Designing a nanobody against an EthD domain-containing protein

A lysine stands out on the largely helical site of this target, an EthD domain-containing protein. Its side chain offers both a hydrocarbon stem and a positive tip, and all three CDR loops of the starting nanobody (VHH) reach it. All structures and binding outcomes here are computer predictions, not measurements.

Target sequence: MVKKILFIQNRKNVKRSNFFDHWENIHAPHMVKVLKPQKYVLTFFEEDLENGCCGMAELWFHSEEEYKIAMERRNTEFGKSDNWHDVAKAWPDPDRYEYTGKEIKIIDNT

Starting nanobody: EVQLVESGGGLVQAGGSLRLSCVASGIIIDELIMAWYRQPPGNERDWVATIFDDRINYADSVKGRFTVSRDNAKNTLYLQMNSLEPEDTATYYCWDVLENIWGQGTLVTVSS

Structure prediction before any mutation:
């Protein structure tokens, strides 16, 4: 299992509540269908970070190879139907910072 | 050829109800990401609700008053609108998110 972490900036100054509504209800569902992750979690920060990031996404894949295949699908399919660009018409693809890491579970009482 | 056709709009008094339909052809909607948007006169399109698998989320402004449902046998998405207010006046659109296909819209006018 590999984990990807993305920090997302709202670079175009879209109202925060509108940005989060679109992310949770349009973009993330689209990414589930395209990337087919094993787990996908969003965290919306109460306040933007100093670097302008407003939230983060965490995605899990079975392997790095599965992640690469998913990203190839994303690059192909988002070129045709990337709803960040289409739904808002004024909402460009936000800036993001992507990290890869090993997740170590200390406790899971969920 | 994929098409979405909205219907059920009209004039209604405040406090009233309407049910909008979005009939899809050329695609099967049962596992799609479908959304309702509305465009008030002279304004941008605003998100109303999204259905993603069996999860349904609503904009705060309509939560508790509007209900989305899907009839897979009729390939139709519904928007039940209750307790309508003049601020709900808009052209309502359904949207196939993955295919980026919009319907032509149906006008809802809520008078006081």
């Amino acid at each position: 299992m590999v984990k990807k972490i993305l920090f997302i900036q709202n670079r175009k100054n879209v109202k925060r509540s509108n940005f989060f509504d679109h992310w949770e209800n349009i973009h993330a569902p689209h990414m589930v269908k395209v990337l087919k992750p094993q787990k996908y979690v969003l965290t919306f920060f109460e306040e933007d970070l100093e670097n302008g990031c407003c939230g983060m996404a965490e995605l899990w894949f079975h392997s790095e190879e599965e992640y690469k295949i998913a990203m190839e699908r994303r690059n192909t399919e988002f070129g045709k139907s990337d709803n960040w660009h289409d739904v808002a018409k004024a909402w460009p693809d936000p800036d993001r910072y992507e990290y890869t890491g090993k997740e170590i579970k200390i406790i899971d009482n969920t | 050829e994929v098409q979405l056709v909205e219907s059920g709009g009209g004039l209604v008094q405040a406090g009233g109800s309407l049910r909008l339909s979005c009939v899809a052809s050329g695609i099967i909607i049962d596992e799609l990401i479908m959304a309702w948007y509305r465009q008030p006169p002279g304004n941008e399109r605003d998100w109303v609700a999204t259905i993603f698998d069996d999860r349904i989320n609503y904009a705060d402004s309509v939560k508790g008053r509007f209900t989305v449902s899907r009839d897979n046998a009729k390939n139709t998405l519904y928007l039940q609108m209750n307790s309508l207010e003049p601020e709900d006046t808009a052209t309502y659109y359904c949207w196939d998110v993955l295919e980026n296909i919009w319907g032509q819209g149906t006008l809802v006018t809520v008078s006081s």

Numbering is sequential along each chain, with no antibody scheme. At the start, the binder's Asp53 forms a salt bridge with that lysine, target Lys33, while its Ile33 and Phe52 cover target Pro29 and its Trp95 and Val97 rest against target Ile26. Every change is made in the binder, and each variant is compared with its parent, the best design so far.

1. Phe52Ala with Leu98Phe makes predicted binding far weaker. In the parent, Phe52 in CDR2 lies against target Pro29, Val32 and Lys33, while Leu98 in CDR3 meets target His30 and Lys33. The variant cannot be placed reliably on the target. Lost nonpolar surface at 52 or added bulk at 98 could be responsible.

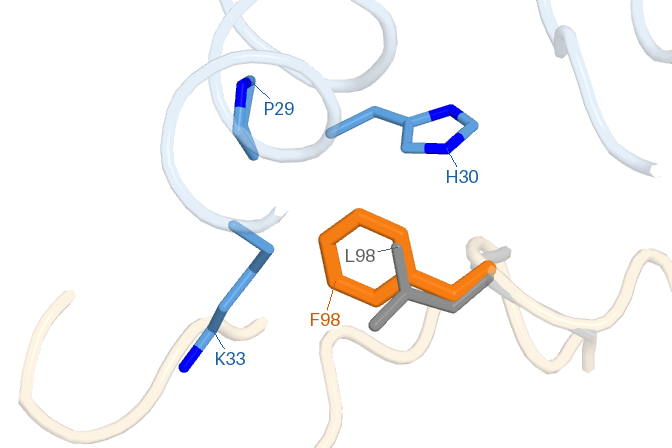
Leu98Phe overlaid on the parent's pose, with the old side chain gray, the new one orange, and target Pro29, His30 and Lys33 blue. Each close-up shows one of several predicted models, with close polar atoms joined by dashes; only those that persist from model to model count as bonds in the text.

2. Leu98Thr leaves predicted binding about the same, and the parent stays. Leucine's contacts with target His30 and Lys33, and its backbone hydrogen bond to target Ser81, give way to a threonine contact with target Phe78. This CDR3 position appears to tolerate a smaller, more polar residue.

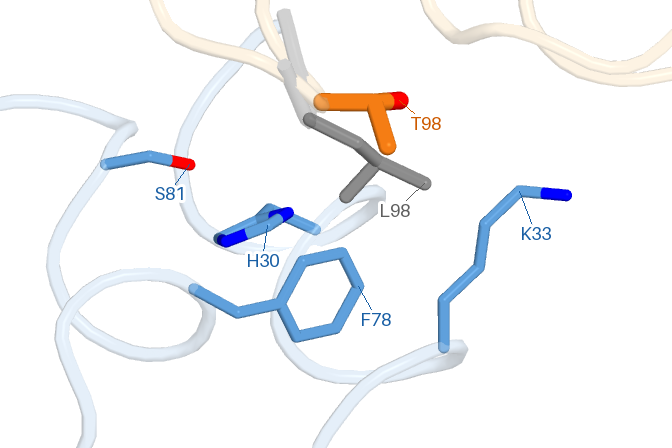
Leu98Thr among target His30, Lys33, Phe78 and Ser81.

3. With Asn57Gly, the modelled interaction gets much weaker. The CDR2 asparagine leans on target Asn25 and hydrogen bonds to it, whereas the glycine variant has no dependable pose. Glycine removes the amide and loosens the backbone, and either effect might matter.

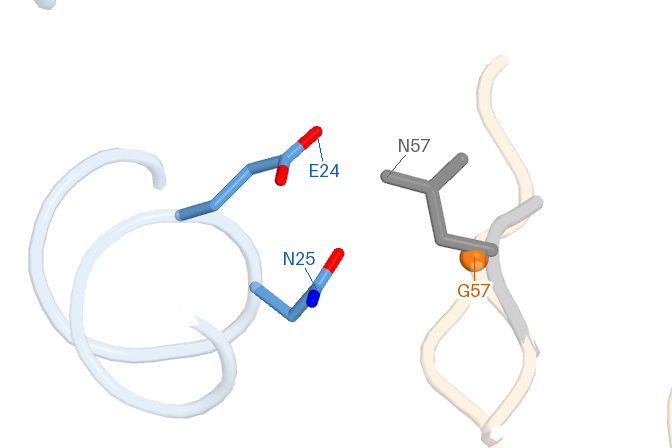
Asn57Gly superimposed on the parent's pose near target Glu24 and Asn25.

4. The variant combining Phe52Val and Glu99His is expected to be a much stronger binder, and it becomes the parent. Val52 keeps the contact with target Pro29 but gives up Val32 and Lys33. In CDR3, Glu99 has no consistent partner, and His99 only grazes target Ser81. Elsewhere, binder Glu44 gains a hydrogen bond to target Asn18, binder Trp95 and Val97 reach target Asp82, and binder Asn57 loses its hydrogen bond to target Asn25. A smaller residue at 52 may let the nanobody settle differently, or removing a negative charge may ease the approach to Asp82. Neither change is tested alone.

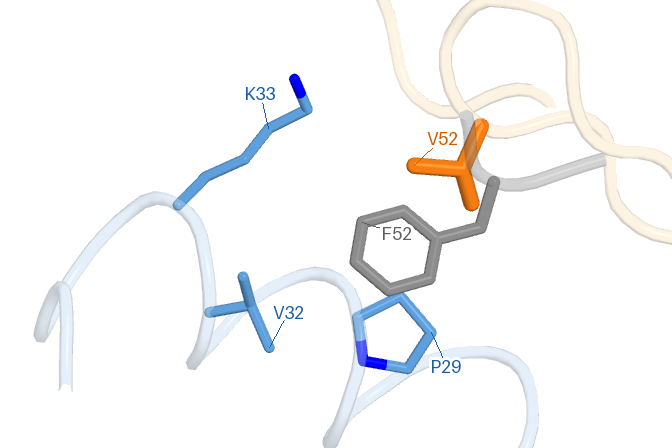
Phe52Val beside target Pro29, Val32 and Lys33.

5. Trp95Asn is far inferior to the new parent by the score. The CDR3 tryptophan spreads its ring across target Ile26 and Asp82, and with asparagine no trustworthy complex emerges. A short polar amide probably cannot replace that broad cover over a hydrophobic isoleucine.

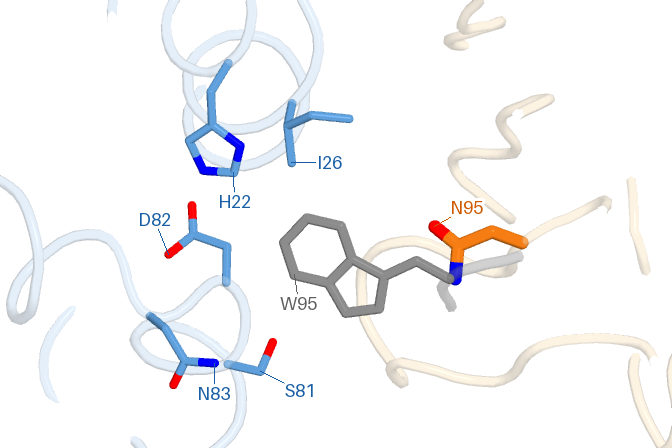
Trp95Asn with target His22, Ile26, Ser81, Asp82 and Asn83.

6. When Glu31Thr accompanies Asp53Asn, predicted binding is much weaker. Glu31 in CDR1 only brushes target Lys33, while Asp53 in CDR2 makes the salt bridge to it. The variant's placement is uncertain. Neutralizing Asp53 seems the likelier cause, although both changes remove negative charge near the lysine.

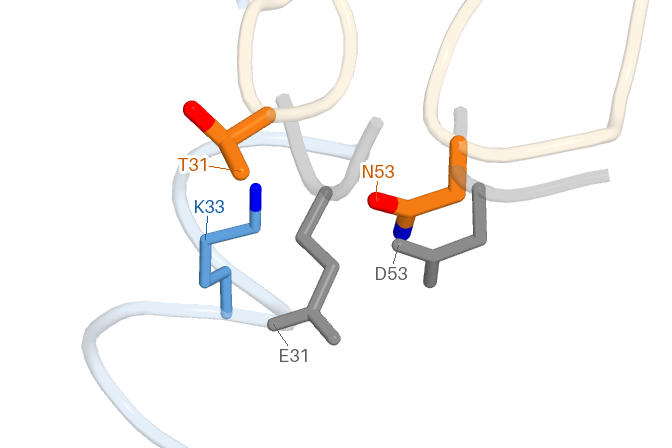
Glu31Thr and Asp53Asn around target Lys33.

7. Ile33Glu plus Leu98Tyr greatly weakens the modelled interaction. The parent's Ile33, in CDR1, nestles against target Pro29, His30 and Lys33, and its Leu98 touches target His30 and Phe78. No reliable pose shows what replaces these contacts. A partly buried charge at 33 and a crowding ring at 98 are both plausible costs.

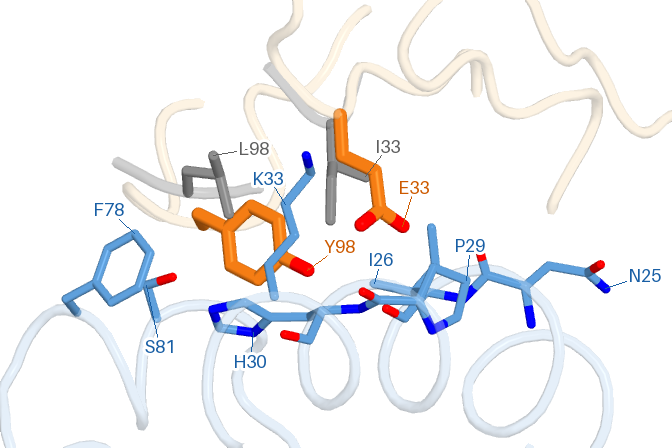
Ile33Glu and Leu98Tyr overlaid on the parent's pose, with target residues including Pro29, His30, Lys33 and Phe78.

8. Asn100His is expected to be a weaker binder. Asn100 in CDR3 sits against target Ser81 and hydrogen bonds to target Asn83. Histidine stays against Ser81 and bonds to its backbone, but loses the link to Asn83. The exchange suggests that the compact amide fits this target surface better than a ring.

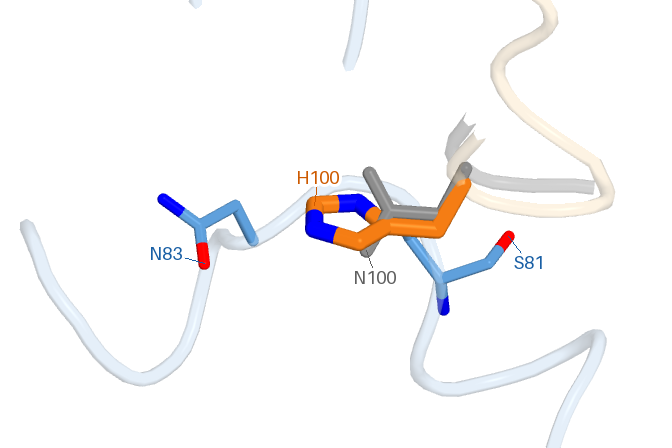
Asn100His next to target Ser81 and Asn83.

9. Val52Tyr and Asp53Lys together leave predicted binding far weaker. The parent's residues contact target Pro29 and pair with target Lys33, respectively, but the variant finds no convincing position. Lysine would set one positive charge against another, and tyrosine restores aromatic bulk at 52. Their effects cannot be separated here.

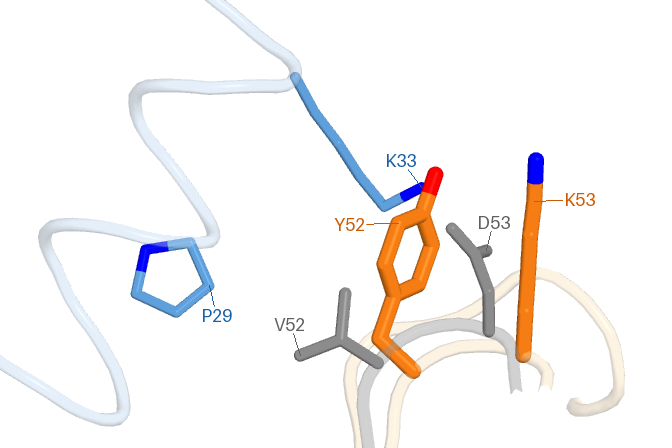
Val52Tyr and Asp53Lys placed on the parent's pose by target Pro29 and Lys33.

10. After Asn57Asp, the modelled interaction gets much weaker. In this parent, Asn57 makes only glancing contact with target Asn25, and the aspartate variant has no well-defined pose. The two side chains are similar in shape, which points to charge or the lost hydrogen bond donor, but so slight a contact does not explain the result.

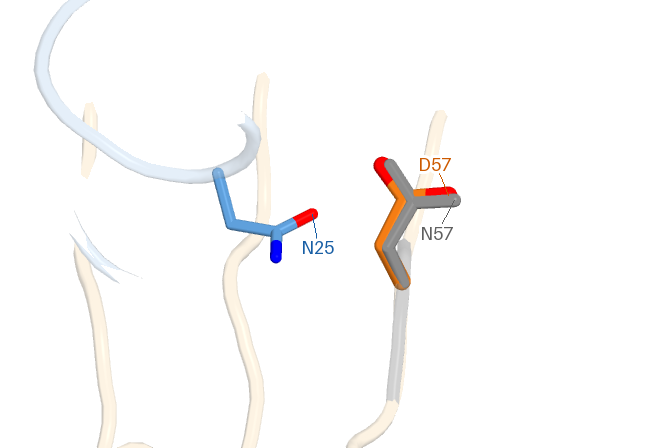
Asn57Asp superimposed on the parent's pose beside target Asn25.

11. Asn57Gly, now made in the current parent, is again far inferior by the score. Its placement is again unreliable, even though this time there is no hydrogen bond to target Asn25 to lose. Asparagine may instead help CDR2 hold its shape, an inference that fits both the glycine and aspartate results.

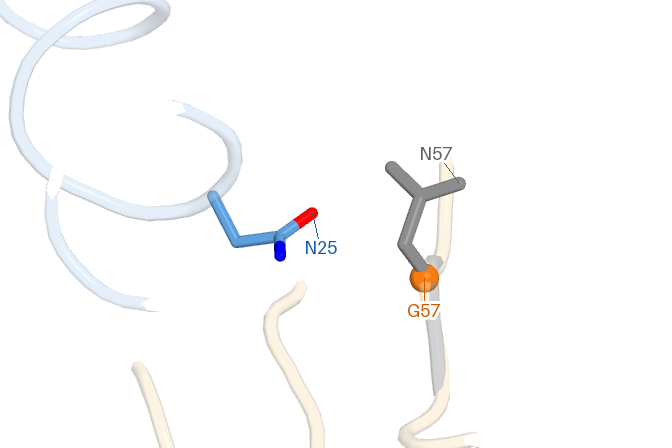
Asn57Gly and target Asn25, with the variant set onto the parent's pose.

12. Predicted binding with Ile33Asn is much weaker. Isoleucine supplies nonpolar surface to target Pro29, His30 and Lys33, and the asparagine variant yields no credible complex. Since the two residues are similar in size, the position probably needs hydrophobic character, which also fits variant 7.

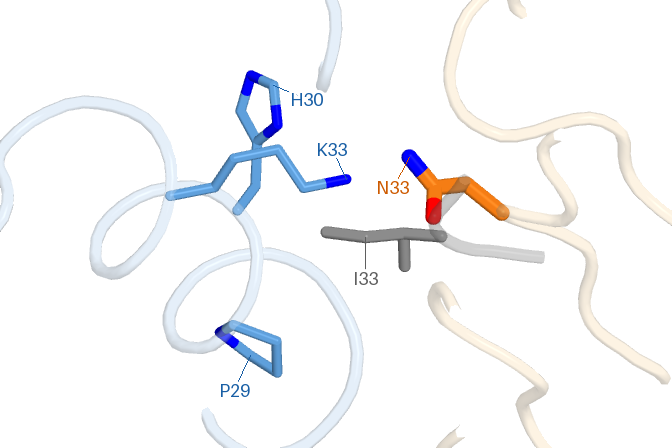
Ile33Asn facing target Pro29, His30 and Lys33.

13. Trp95His is expected to be a far weaker binder. The parent's contacts with target Ile26 and Asp82 give way to an uncertain pose. Histidine is aromatic, but smaller and more polar than tryptophan. Together with variant 5, this suggests that the large indole surface is what counts.

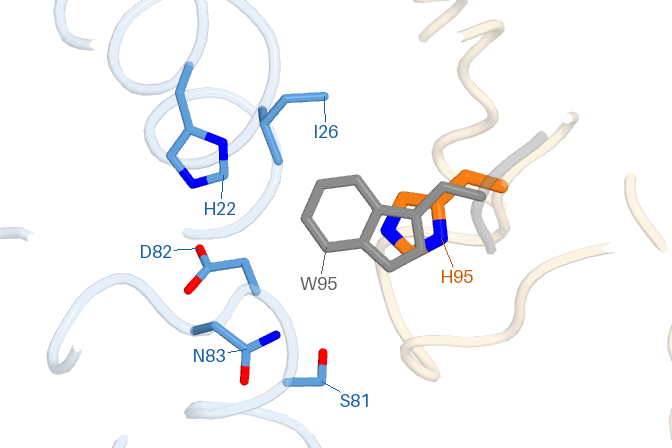
Trp95His amid target His22, Ile26, Ser81, Asp82 and Asn83.

14. Pairing Val97Gly with His99Gln makes the modelled interaction much weaker. Val97 in CDR3 presses against target Ile26 and Asp82, and its backbone bonds to target Ser81, which His99 hardly reaches. The variant cannot be positioned with confidence. Losing the valine side chain and loosening the loop is the likelier explanation, though that change is not isolated.

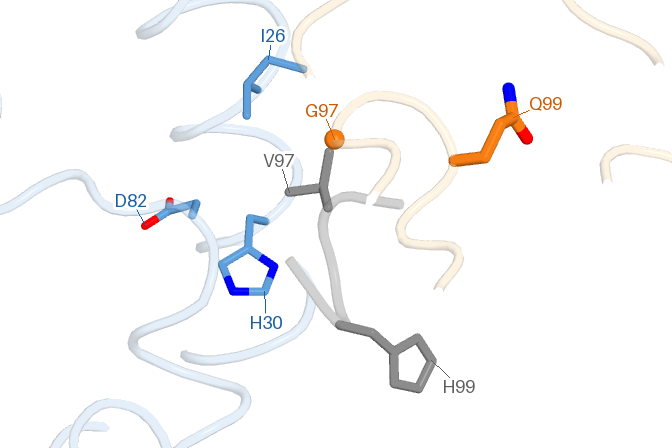
Val97Gly and His99Gln with target Ile26, His30 and Asp82.

15. With Leu98Ser, predicted binding is stronger, and this variant becomes the parent. Serine gives up leucine's contacts with target His30 and Phe78 but keeps the backbone hydrogen bond to target Ser81. Binder Glu44 gains a hydrogen bond to the backbone of target Lys15, while binder Ile33 loses touch with target Pro29. As in variant 2, leucine's bulk seems dispensable, and a small side chain may allow better seating overall.

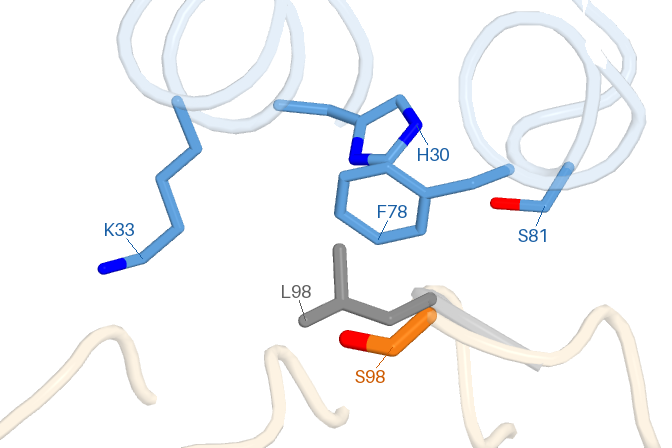
Leu98Ser near target His30, Lys33, Phe78 and Ser81.

16. By the score, Asn100Tyr is far inferior to this parent. Tyrosine retains the contact with target Ser81 and a hydrogen bond to target Asn83, and adds packing against Asn83, so the contacts do not account for the loss. With histidine also disfavored, a ring may be hard to accommodate here.

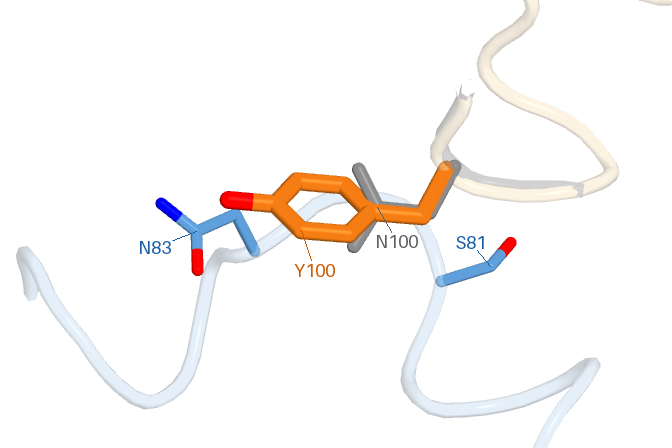
Asn100Tyr alongside target Ser81 and Asn83.

17. Ala35Ser with Asp53Gln gives much weaker predicted binding. Position 35 in CDR1 only skims target Ile26 with either side chain. Gln53, however, loses the salt bridge to target Lys33 and finds no lasting partner. The nanobody shifts, and its Glu44 loses the bond to target Lys15. The missing charge is the more probable cause, although serine may contribute.

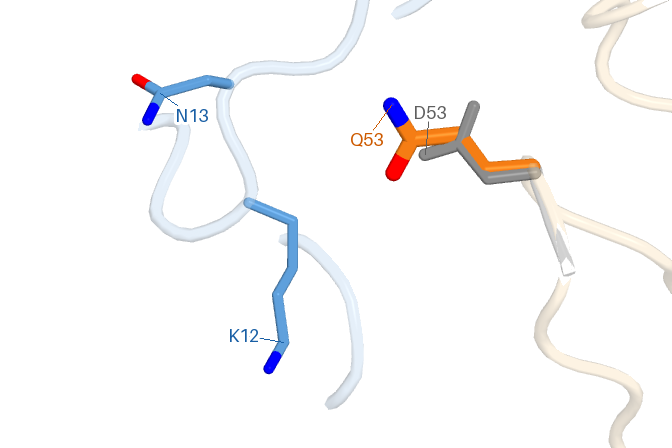
Asp53Gln with target Lys12 and Asn13, the parent overlaid on the variant's pose.

18. Under Ile33Val and Ser98Leu, the modelled interaction gets far weaker. Leu98 regains target His30 and Phe78, while the shorter Val33 keeps target Lys33 but loses His30. Binder Glu31 gains a backbone hydrogen bond to Lys33, but framework residues Glu44, Asp46 and Trp47 lose their respective links to target Lys15, Asn18 and Asp21. Restoring leucine undoes variant 15, and the greater size of this loss suggests that shortening Ile33 also costs something.

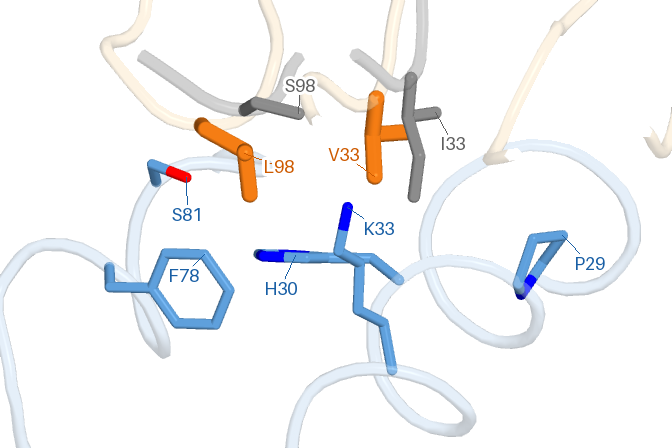
Ile33Val and Ser98Leu among target Pro29, His30, Lys33, Phe78 and Ser81.

19. Asp53Ile is expected to be a much weaker binder. Isoleucine cannot form aspartate's salt bridge with target Lys33, and no dependable pose results. This change isolates position 53 and supports the inference that its negative charge matters, in keeping with the paired changes to asparagine, lysine and glutamine.

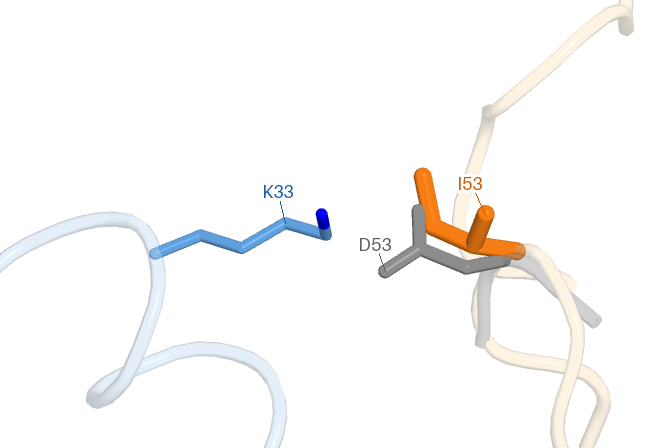
Asp53Ile overlaid on the parent's pose next to target Lys33.

The best design is variant 15, which carries Phe52Val, Leu98Ser and Glu99His. Its predicted binding is far stronger than that of the starting nanobody, and its interface is modelled with confidence.

Final sequence: EVQLVESGGGLVQAGGSLRLSCVASGIIIDELIMAWYRQPPGNERDWVATIVDDRINYADSVKGRFTVSRDNAKNTLYLQMNSLEPEDTATYYCWDVSHNIWGQGTLVTVSS

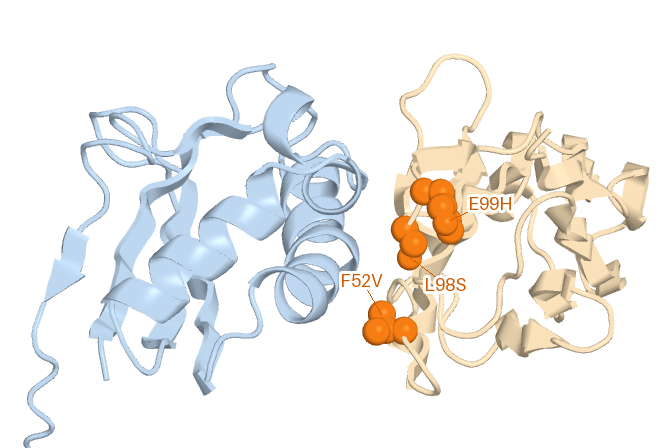
The whole final complex, with the target pale blue, the binder pale orange, and the side chains from Phe52Val, Leu98Ser and Glu99His as orange spheres.

Against this target, the predictions favor a hydrophobic center with well-placed polar groups around it. The binder's large aromatic Trp95 and branched Val97 cover target Ile26 and Asp82. Target Lys33 is best met by both a nonpolar isoleucine at binder position 33 and a negative aspartate at 53. Valine at 52 suffices to contact target Pro29, though its benefit is seen only together with His99.

Near target Ser81 and Asn83, the predictions favor backbone hydrogen bonds from binder positions 97 and 98, a small serine at 98 and a compact asparagine at 100. Binder Asn57 is worth keeping despite its limited contact. Several untested binder residues complete the modelled interface: Tyr37 meets target Ile26, Trp47 and Thr50 meet target Asn25, and Glu44 and Asp46 hydrogen bond to target Asn18.

The changes to avoid in the binder, by these predictions, are removing the charge at 53, shrinking Trp95, making 33 polar, replacing Asn57 with glycine or aspartate, and placing a ring at 100. Aromatic residues at 98, tyrosine at 52 and glycine at 97 are also suspect, although each appears only alongside another change.